# Fitting a nanobody to a bacterial acyl-CoA thioesterase

An arginine on a beta strand of this bacterial acyl-CoA thioesterase offers a binder several things at once: backbone to pair with, a long side chain to lie against, and a positive charge. The binder here is a nanobody. All structures and binding effects described below are model predictions, not experimental findings.

Target sequence: MNKKAPRPIELKEPIHRLAYRVIYGDTDTGGVVYYGNYLRFFEIGRTEFLRSMLKTSYRDLEDKGLILPASEVYCRYKAPANYDDLLEISTSLEKSSKFSIRFHYLIHRLCDHRLLVRGYTVHAATDRSGHLTSIPKDFQTALADICNS

Starting nanobody: QVQLVESGGGLVQAGGSLRLSCAASRRTFEESDMAWFRQAPGKEREFVAKIDLKDGSTTYGDSVKGRFTISRDNAEYLVYLQMDSLKPEDTAVYYCAARRLKPRYGGLIVIYYWGQGTQVTVSS

Here is the predicted structure of the unmutated complex.
């Protein structure tokens, strides 16, 4: 069997970390987080990364005509999270291409620091009509600045 | 400004013991969960032990449970890691960490402050 090893997901500074309490709405009837909801946790992570590290928001970017739809998602499940667990959602930005950016994620249970999920999302730069565009220069400069600070 | 200073690392034979210390400022010690992490070459940083600020409860990583003990000296603002029954796979740089939860609009952020690290080498 010839399988390529997955590229290691290694977060690079700056890393944004937030605490998130698992609620019943995140879980199935057994109190375990439904696997699809980890994508929502990724979204919380990257949304707050933009606000904290880049001093912007999806709303601000969309107002300027930059739409960043997700084009790829990778999610590797290592262990379950339960109702009322406090999660540490760690997010970093990896530079990607002229036309896309990639966020990396780790999710740990805060009390025992057990790794629950690792993954990434890739986001294409598009205009309001959905056409692929270049990542704007001012956005690229902001990304470079936080990586060098 | 937060500074954490580790000491007590060194070379030890398998089966031996070592005690690491971490000095923190009074404010850091009083406002943070204190923890130890370790990192072996080519591996990700691994959680070792934590002592909870509020109730003093301890938590250990699976690979060290039963062999390592975290403790603190509240008078001197020190955190210790007593490492017994050491194995070659315990070889790593050990980092003291202070972890705070900081309130912000809409949630909590997690902040880590790290020491410089101290090398522990366990020979066979």
């Amino acid at each position: 069997m010839n399988k390529k090893a997955p590229r290691p997901i290694e977060l690079k500074e700056p890393i944004h970390r937030l605490a998130y309490r698992v609620i019943y709405g995140d879980t199935d009837t057994g109190g375990v987080v439904y696997y699809g909801n980890y994508l929502r946790f990724f979204e919380i992570g990257r949304t707050e990364f933009l606000r904290s590290m880049l001093k912007t928001s999806y709303r601000d970017l969309e107002d300027k005509g930059l739409i960043l739809p997700a084009s790829e998602v990778y999610c590797r499940y290592k262990a379950p999270a339960n109702y009322d667990d406090l999660l540490e959602i760690s997010t970093s930005l990896e530079k990607s291409s002229k036309f896309s950016i990639r966020f990396h994620y780790l999710i740990h249970r805060l009390c025992d620091h057990r790794l629950l999920v690792r993954g990434y999302t890739v986001h294409a730069a598009t205009d309001r009509s959905g056409h692929l565009t270049s990542i704007p220069k001012d956005f690229q400069t902001a990304l470079a600045d936080i990586c060098n600070s | 400004q937060v500074q954490l200073v580790e000491s007590g690392g060194g070379l030890v034979q398998a089966g031996g013991s070592l005690r690491l210390s971490c000095a923190a400022s009074r404010r850091t010690f009083e406002e943070s969960d204190m923890a130890w992490f370790r990192q072996a070459p080519g591996k990700e940083r691994e959680f070792v032990a934590k002592i909870d600020l509020k109730d003093g409860s301890t938590t250990y990583g699976d690979s060290v449970k039963g062999r390592f003990t975290i403790s603190r000296d509240n008078a001197e603002y020190l955190v210790y890691l007593q490492m017994d029954s050491l194995k070659p796979e315990d070889t790593a740089v050990y980092y003291c960490a202070a972890r705070r939860l900081k309130p912000r609009y809409g949630g909590l952020i997690v902040i880590y402050y790290w020491g410089q690290g101290t090398q522990v080498t366990v020979s066979s």

Numbering runs sequentially along each chain rather than by an antibody scheme. That arginine is target Arg17. In the nanobody's CDR3 loop, Val110 pairs backbone to backbone with it, Leu108 does the same with target Ala19, and Tyr112 lies against target Arg17 and Glu88. CDR2 and the framework meet the target stretch from Cys111 to Arg114. Every substitution is in the nanobody, and each mutant is built from, and compared with, the best design so far.

1. Q: What do p.Arg99Ile, p.Tyr105Phe and p.Leu108Glu do together in CDR3? Arg99 touches target Leu110 and hydrogen-bonds to its backbone, Tyr105 has no lasting contact, and Leu108 pairs with target Ala19. A: The mutant outperforms the start in silico, and all three substitutions are kept. Glu108 preserves the backbone pairing, and Phe105 grazes target Glu48. Ile99 lets go of the target, but CDR2 residues Lys50 and Thr59 gain hydrogen bonds to the backbone of target Leu110 and Cys111, respectively. That may outweigh a lost contact between binder Val110 and target Leu18, though no single substitution can be credited.

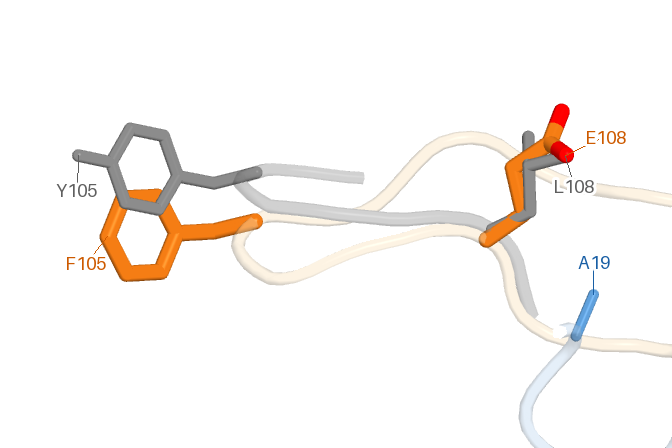
Substitutions p.Leu108Glu and p.Tyr105Phe, with old side chains in gray, new ones in orange and target Ala19 in blue. Throughout, dashed lines are the polar contacts of just the one model drawn; the text goes by what most predictions agree on, which may be fewer bonds.

2. Q: Gly107 in CDR3 makes no consistent contact with the target, so what follows from p.Gly107Val? A: The substitution is computed to be favorable and is carried forward. Val107 rests against Glu48 on a target helix, and binder Val110 regains target Leu18. Valine probably fills space that glycine leaves empty, and its branched side chain may also steady the loop.

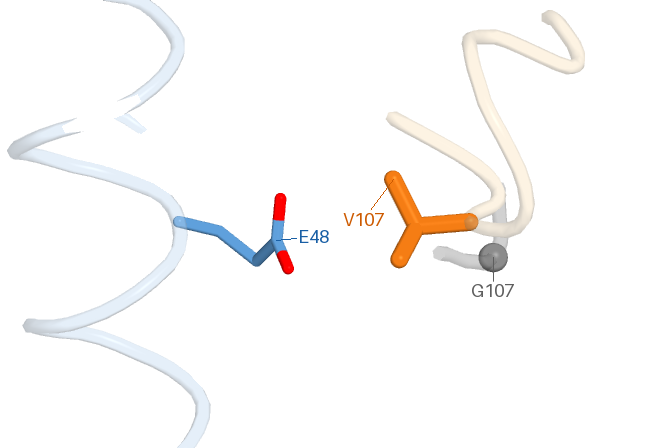
Substitution p.Gly107Val beside target Glu48.

3. Q: How does CDR3 respond to p.Ile109Tyr, p.Val110Pro and p.Tyr112Trp? Ile109 skims target His16, Arg17 and Leu18. Val110, besides its backbone pairing, touches target Arg17, Leu18, Ala19, Glu88 and Leu110, while Tyr112 hydrogen-bonds to target Glu88 and His113. A: This mutant underperforms badly in silico. It cannot be placed reliably on the target, so its contacts are unknown. Proline lacks the amide hydrogen used in strand pairing and tryptophan lacks tyrosine's hydroxyl, and either could contribute.

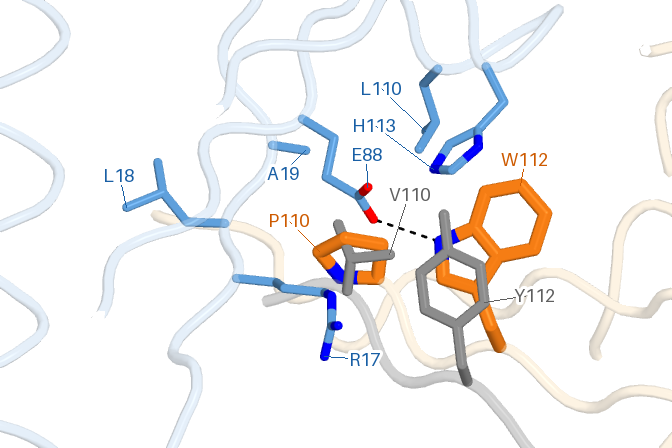
Substitutions p.Val110Pro and p.Tyr112Trp, with target Arg17, Leu18, Ala19, Glu88 and His113.

4. Q: What about p.Lys50Arg, p.Val107Ile, p.Val110Phe and p.Tyr112Arg? Lys50 meets target Leu110 and Cys111, Val107 touches target Glu48, and Val110 and Tyr112 both lie against target Arg17 and Glu88. A: The combination is computed to be strongly unfavorable, and no trustworthy binding arrangement emerges. Phenylalanine may be too large for the valine's space, and Arg112 would bring a positive charge toward target Arg17.

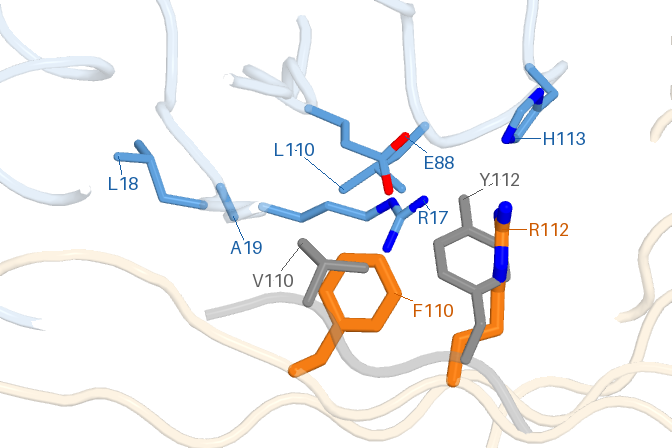
Substitutions p.Val110Phe and p.Tyr112Arg, laid onto the earlier design's pose beside target Arg17, Glu88 and His113.

5. Q: Phe29 in CDR1 has no regular partner on the target. What is the effect of p.Phe29Ser? A: The computed result is essentially unchanged, and Phe29 stays. Ser29 finds no partner either, although binder Ile109 settles against target His16. This position probably contributes little to the interface.

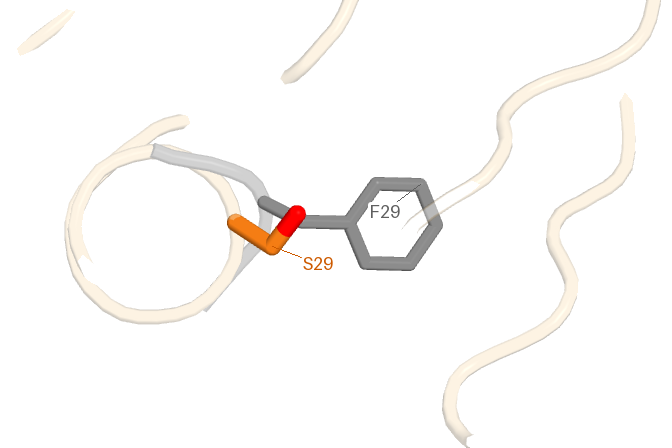
Substitution p.Phe29Ser, with no target residue close enough to be drawn.

6. Q: How do p.Leu101Ile, p.Ile109Phe, p.Val110Thr and p.Tyr112Trp fare? Leu101 brushes target Ala19, Leu86 and Leu110, Ile109 skims the target's Arg17 strand, and Val110 and Tyr112 cover target Arg17 and Glu88. A: In silico, the mutant underperforms by a wide margin, and its position on the target is uncertain. Threonine keeps valine's shape but puts a hydroxyl among partly nonpolar neighbors, while the larger rings may crowd the strand. These effects cannot be separated here.

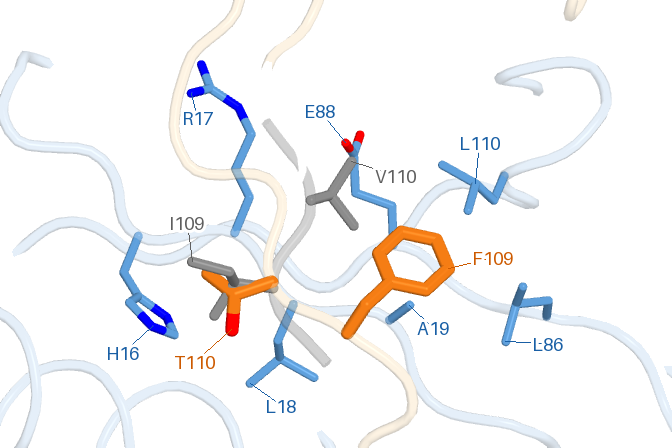
Substitutions p.Val110Thr and p.Ile109Phe, with target His16 through Ala19 and Glu88.

7. Q: What comes of p.Val107Ile, p.Glu108Val, p.Val110Tyr and p.Tyr112Phe? Val107 contacts target Glu48, Glu108 and Val110 pair with the target strand, and Tyr112 hydrogen-bonds to target Glu88 and His113. A: The set is computed to be highly unfavorable, with no dependable model of the complex. Plausible causes include a bulky ring at binder position 110 and the loss of Tyr112's hydroxyl.

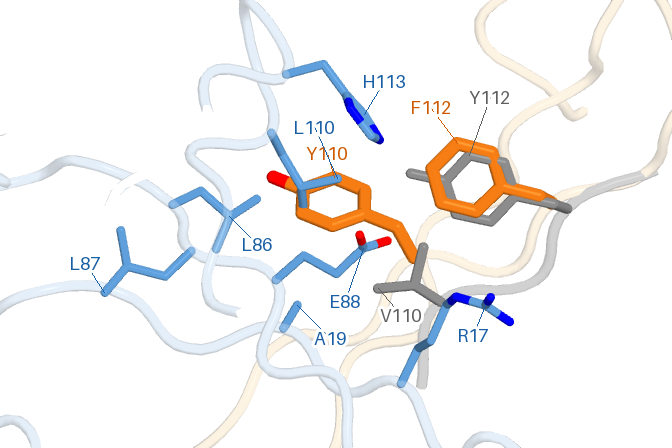
Substitutions p.Val110Tyr and p.Tyr112Phe, overlaid on the earlier design's pose with target Arg17, Ala19, Glu88 and His113.

8. Q: What happens with p.Lys50Phe, p.Leu101Tyr, p.Glu108Asn and p.Tyr112Gln? Lys50 bonds to the backbone of target Leu110, which Leu101 lightly touches. Glu108 pairs with target Ala19, and Tyr112 leans on target Arg17 and Glu88. A: The mutant heavily underperforms in silico and has no clear placement. Phenylalanine cannot supply lysine's side-chain hydrogen bond, and glutamine lacks tyrosine's broad ring, so both CDR2 and CDR3 may lose support.

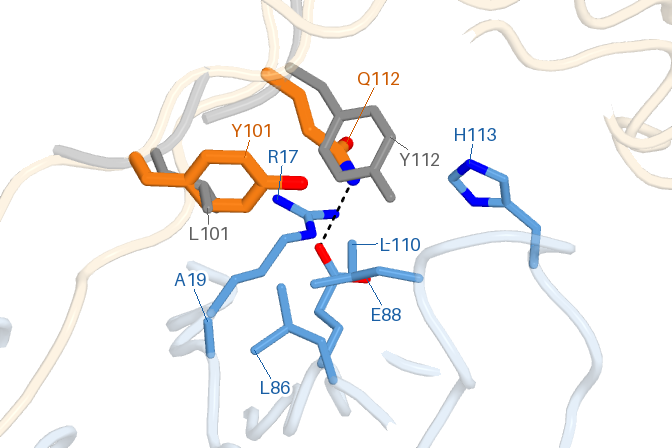
Substitutions p.Tyr112Gln and p.Leu101Tyr, with target Arg17, Ala19, Leu86, Glu88 and Leu110.

9. Q: Where do p.Val107Ile, p.Glu108Thr, p.Ile109Val and p.Tyr112Arg lead? Val107 touches target Glu48, Glu108 and Ile109 follow the target strand, and Tyr112 meets target Arg17, Glu88 and His113. A: The result is computed to be strongly unfavorable. Ile107 and Thr108 keep their predecessors' contacts, and Val109 still only skims the strand. Arg112 forms a salt bridge with target Glu88 and a hydrogen bond to target His113, but sits close to target Arg17. Repulsion there and the missing ring may cost more than the salt bridge returns, although the other substitutions could share the blame.

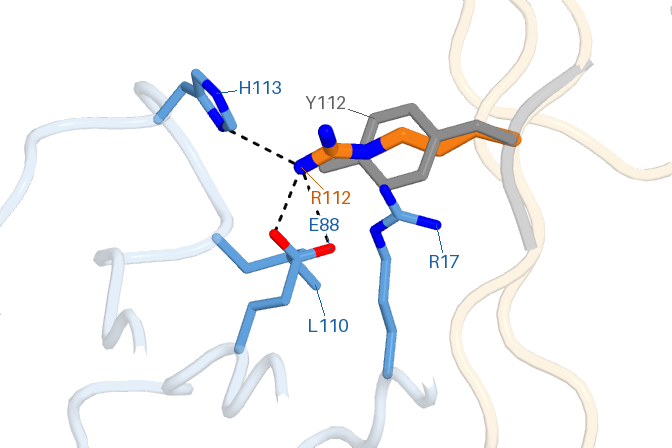
Substitution p.Tyr112Arg among target Arg17, Glu88, Leu110 and His113.

10. Q: How do p.Thr28Leu in CDR1 and p.Pro103Leu, p.Phe105Gly and p.Ile109Glu in CDR3 turn out? The first three positions have no lasting target contact, and Ile109 grazes target His16, Arg17 and Leu18. A: This mutant outperforms the best design so far in silico, and all four substitutions are carried forward. Glu109 lies against target His16 and hydrogen-bonds to it and to target Ser52, while binder Val107 now also reaches target Leu18. Matching a carboxylate to polar neighbors is the most visible explanation. The other three new residues stay out of contact, but could matter through loop shape.

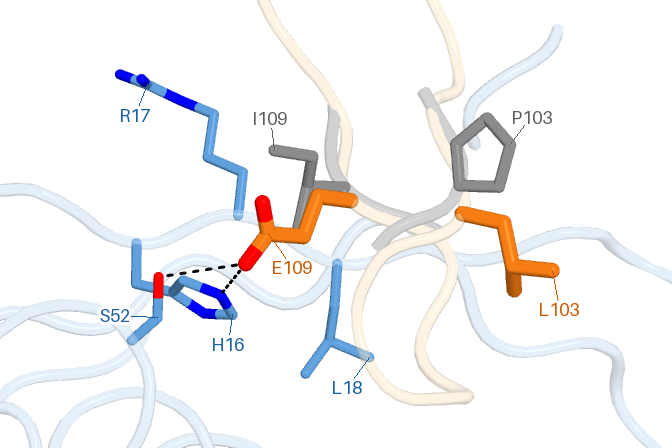
Substitutions p.Ile109Glu and p.Pro103Leu, with target His16, Arg17, Leu18 and Ser52.

11. Q: Glu108 pairs with target Ala19, so what does shortening it through p.Glu108Asp do? A: The change is computed to be about neutral and is not adopted. Asp108 makes the same pairing, which runs through the backbone and presumably depends little on side-chain length.

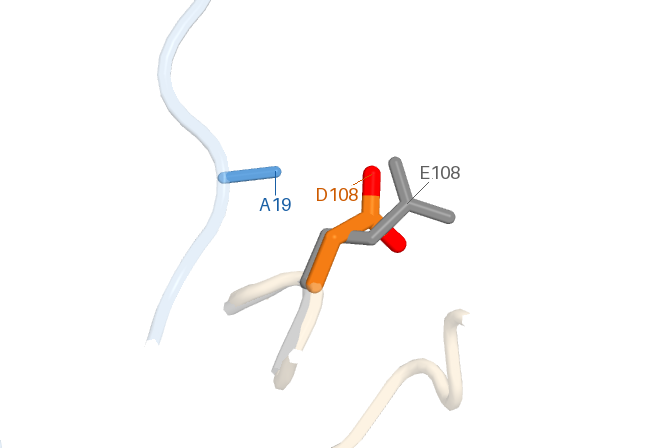
Substitution p.Glu108Asp next to target Ala19.

12. Q: Val110 pairs with target Arg17 and also touches target Leu18, Ala19 and Glu88. What does p.Val110Gln do alone? A: It underperforms in silico, so valine stays. Gln110 keeps target Arg17 and Glu88 but loses Leu18 and Ala19. New salt bridges, from binder Glu44 to target Arg118 and binder Arg104 to target Glu48, do not make up the difference. A compact nonpolar side chain seems to fit best, consistent with the earlier mutants at this position.

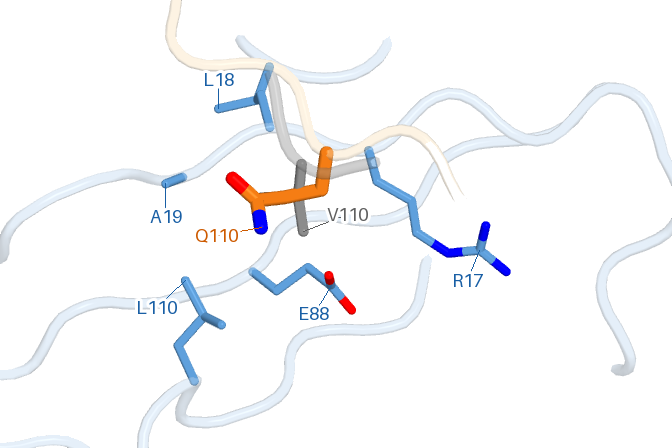
Substitution p.Val110Gln, with target Arg17, Leu18, Ala19, Glu88 and Leu110.

13. Q: What is the effect of p.Ile99Pro, p.Leu101Val, p.Val107Asp and p.Glu108Gln? Ile99 and Leu101 make glancing contacts around target Leu110, Val107 rests on target Leu18 and Glu48, and Glu108 pairs with target Ala19. A: Together they are computed to be very unfavorable. Val101 and Gln108 both nestle against target Ala19, but Asp107 puts a negative charge beside target Glu48. Binder Glu109 loses its hydrogen bond to target His16, and Val110 slips off target Leu18. Charge repulsion may be disturbing the loop, as may the proline.

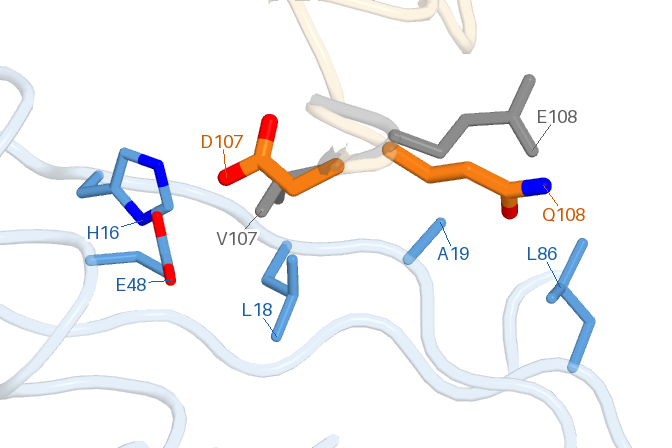
Substitutions p.Val107Asp and p.Glu108Gln, with target His16, Leu18, Ala19 and Glu48.

14. Q: With Val107 touching target Leu18 and Glu48, how does p.Val107His compare? A: Histidine is computed to be unfavorable. It keeps the contact with target Glu48 but loses Leu18, suggesting that a polar ring suits the leucine less well than valine's methyl groups do.

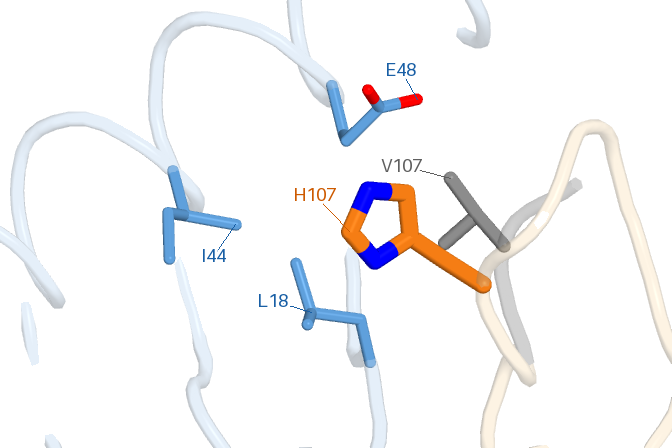
Substitution p.Val107His, with target Leu18, Ile44 and Glu48.

15. Q: What do p.Lys50Leu, p.Thr59Tyr, p.Val107Asp and p.Glu108Asp bring? Lys50 and Thr59 bond to the target backbone at Leu110 and Cys111, Val107 touches target Leu18 and Glu48, and Glu108 pairs with target Ala19. A: The mutant underperforms sharply in silico, and its binding geometry is unresolved. Since p.Glu108Asp is neutral alone, suspicion falls on disrupted CDR2 hydrogen bonds and on Asp107 facing target Glu48.

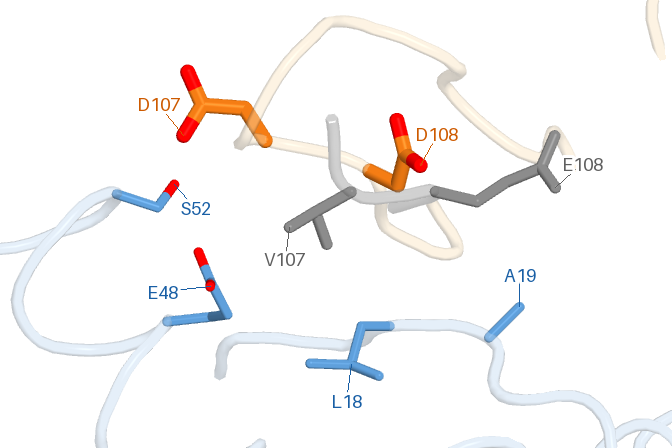
Substitutions p.Glu108Asp and p.Val107Asp, placed on the earlier design's pose with target Leu18, Ala19, Glu48 and Ser52.

16. Q: How about p.Leu101Val, p.Val107His, p.Glu109Asp and p.Tyr112Ser? Leu101 brushes target Ala19, Val107 touches target Leu18 and Glu48, Glu109 bonds to target His16 and Ser52, and Tyr112 meets target Arg17, Glu88 and His113. A: This set is computed to be strongly unfavorable and gives no reliable complex. His107 is already unfavorable alone, and the shorter Asp109 and Ser112 may fail to reach their partners.

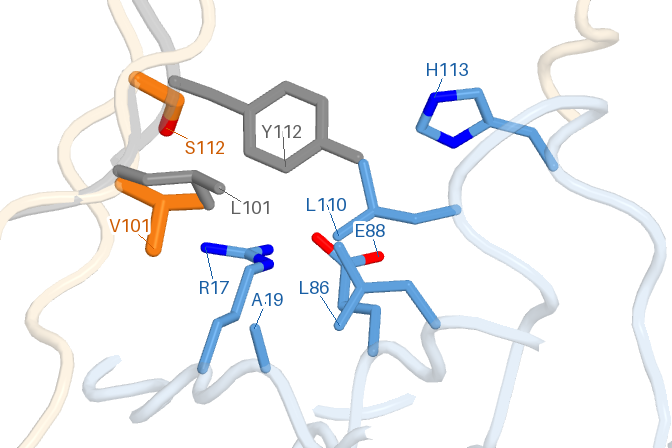
Substitutions p.Tyr112Ser and p.Leu101Val, superimposed on the earlier design's pose with target Arg17, Ala19, Glu88 and His113.

The overall best is mutant 10, which far outperforms the start in silico and has a confidently predicted interface. It carries p.Thr28Leu, p.Arg99Ile, p.Pro103Leu, p.Tyr105Gly, p.Gly107Val, p.Leu108Glu and p.Ile109Glu.

Final nanobody: QVQLVESGGGLVQAGGSLRLSCAASRRLFEESDMAWFRQAPGKEREFVAKIDLKDGSTTYGDSVKGRFTISRDNAEYLVYLQMDSLKPEDTAVYYCAAIRLKLRGGVEEVIYYWGQGTQVTVSS

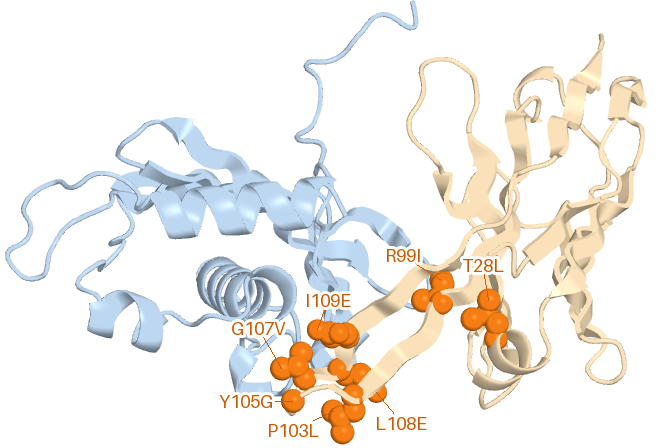
The whole final complex, with the target in pale blue, the binder in pale orange and side chains that differ from the start as orange spheres.

For this target, the predictions favor a CDR3 that pairs its backbone with target Arg17 and Ala19. Binder positions 107 and 110 do best with compact, nonpolar valines that reach target Leu18, and single substitutions support both choices. Position 108 contributes mainly backbone and accepts either acidic residue. Glutamate at 109 appears to suit target His16 and Ser52, and tyrosine at 112 to suit target Arg17, Glu88 and His113, though neither position is varied alone.

The predictions also favor keeping the neighboring patch, where binder Lys50 and Thr59 hydrogen-bond to a target loop, framework Phe37 and Phe47 lie against target His113, and binder Asp62 forms a salt bridge with target Arg114. They argue against bulky or polar residues at binder positions 107 and 110. More tentatively, they advise avoiding proline in the paired strand, a negative charge beside target Glu48, and a positive charge beside target Arg17.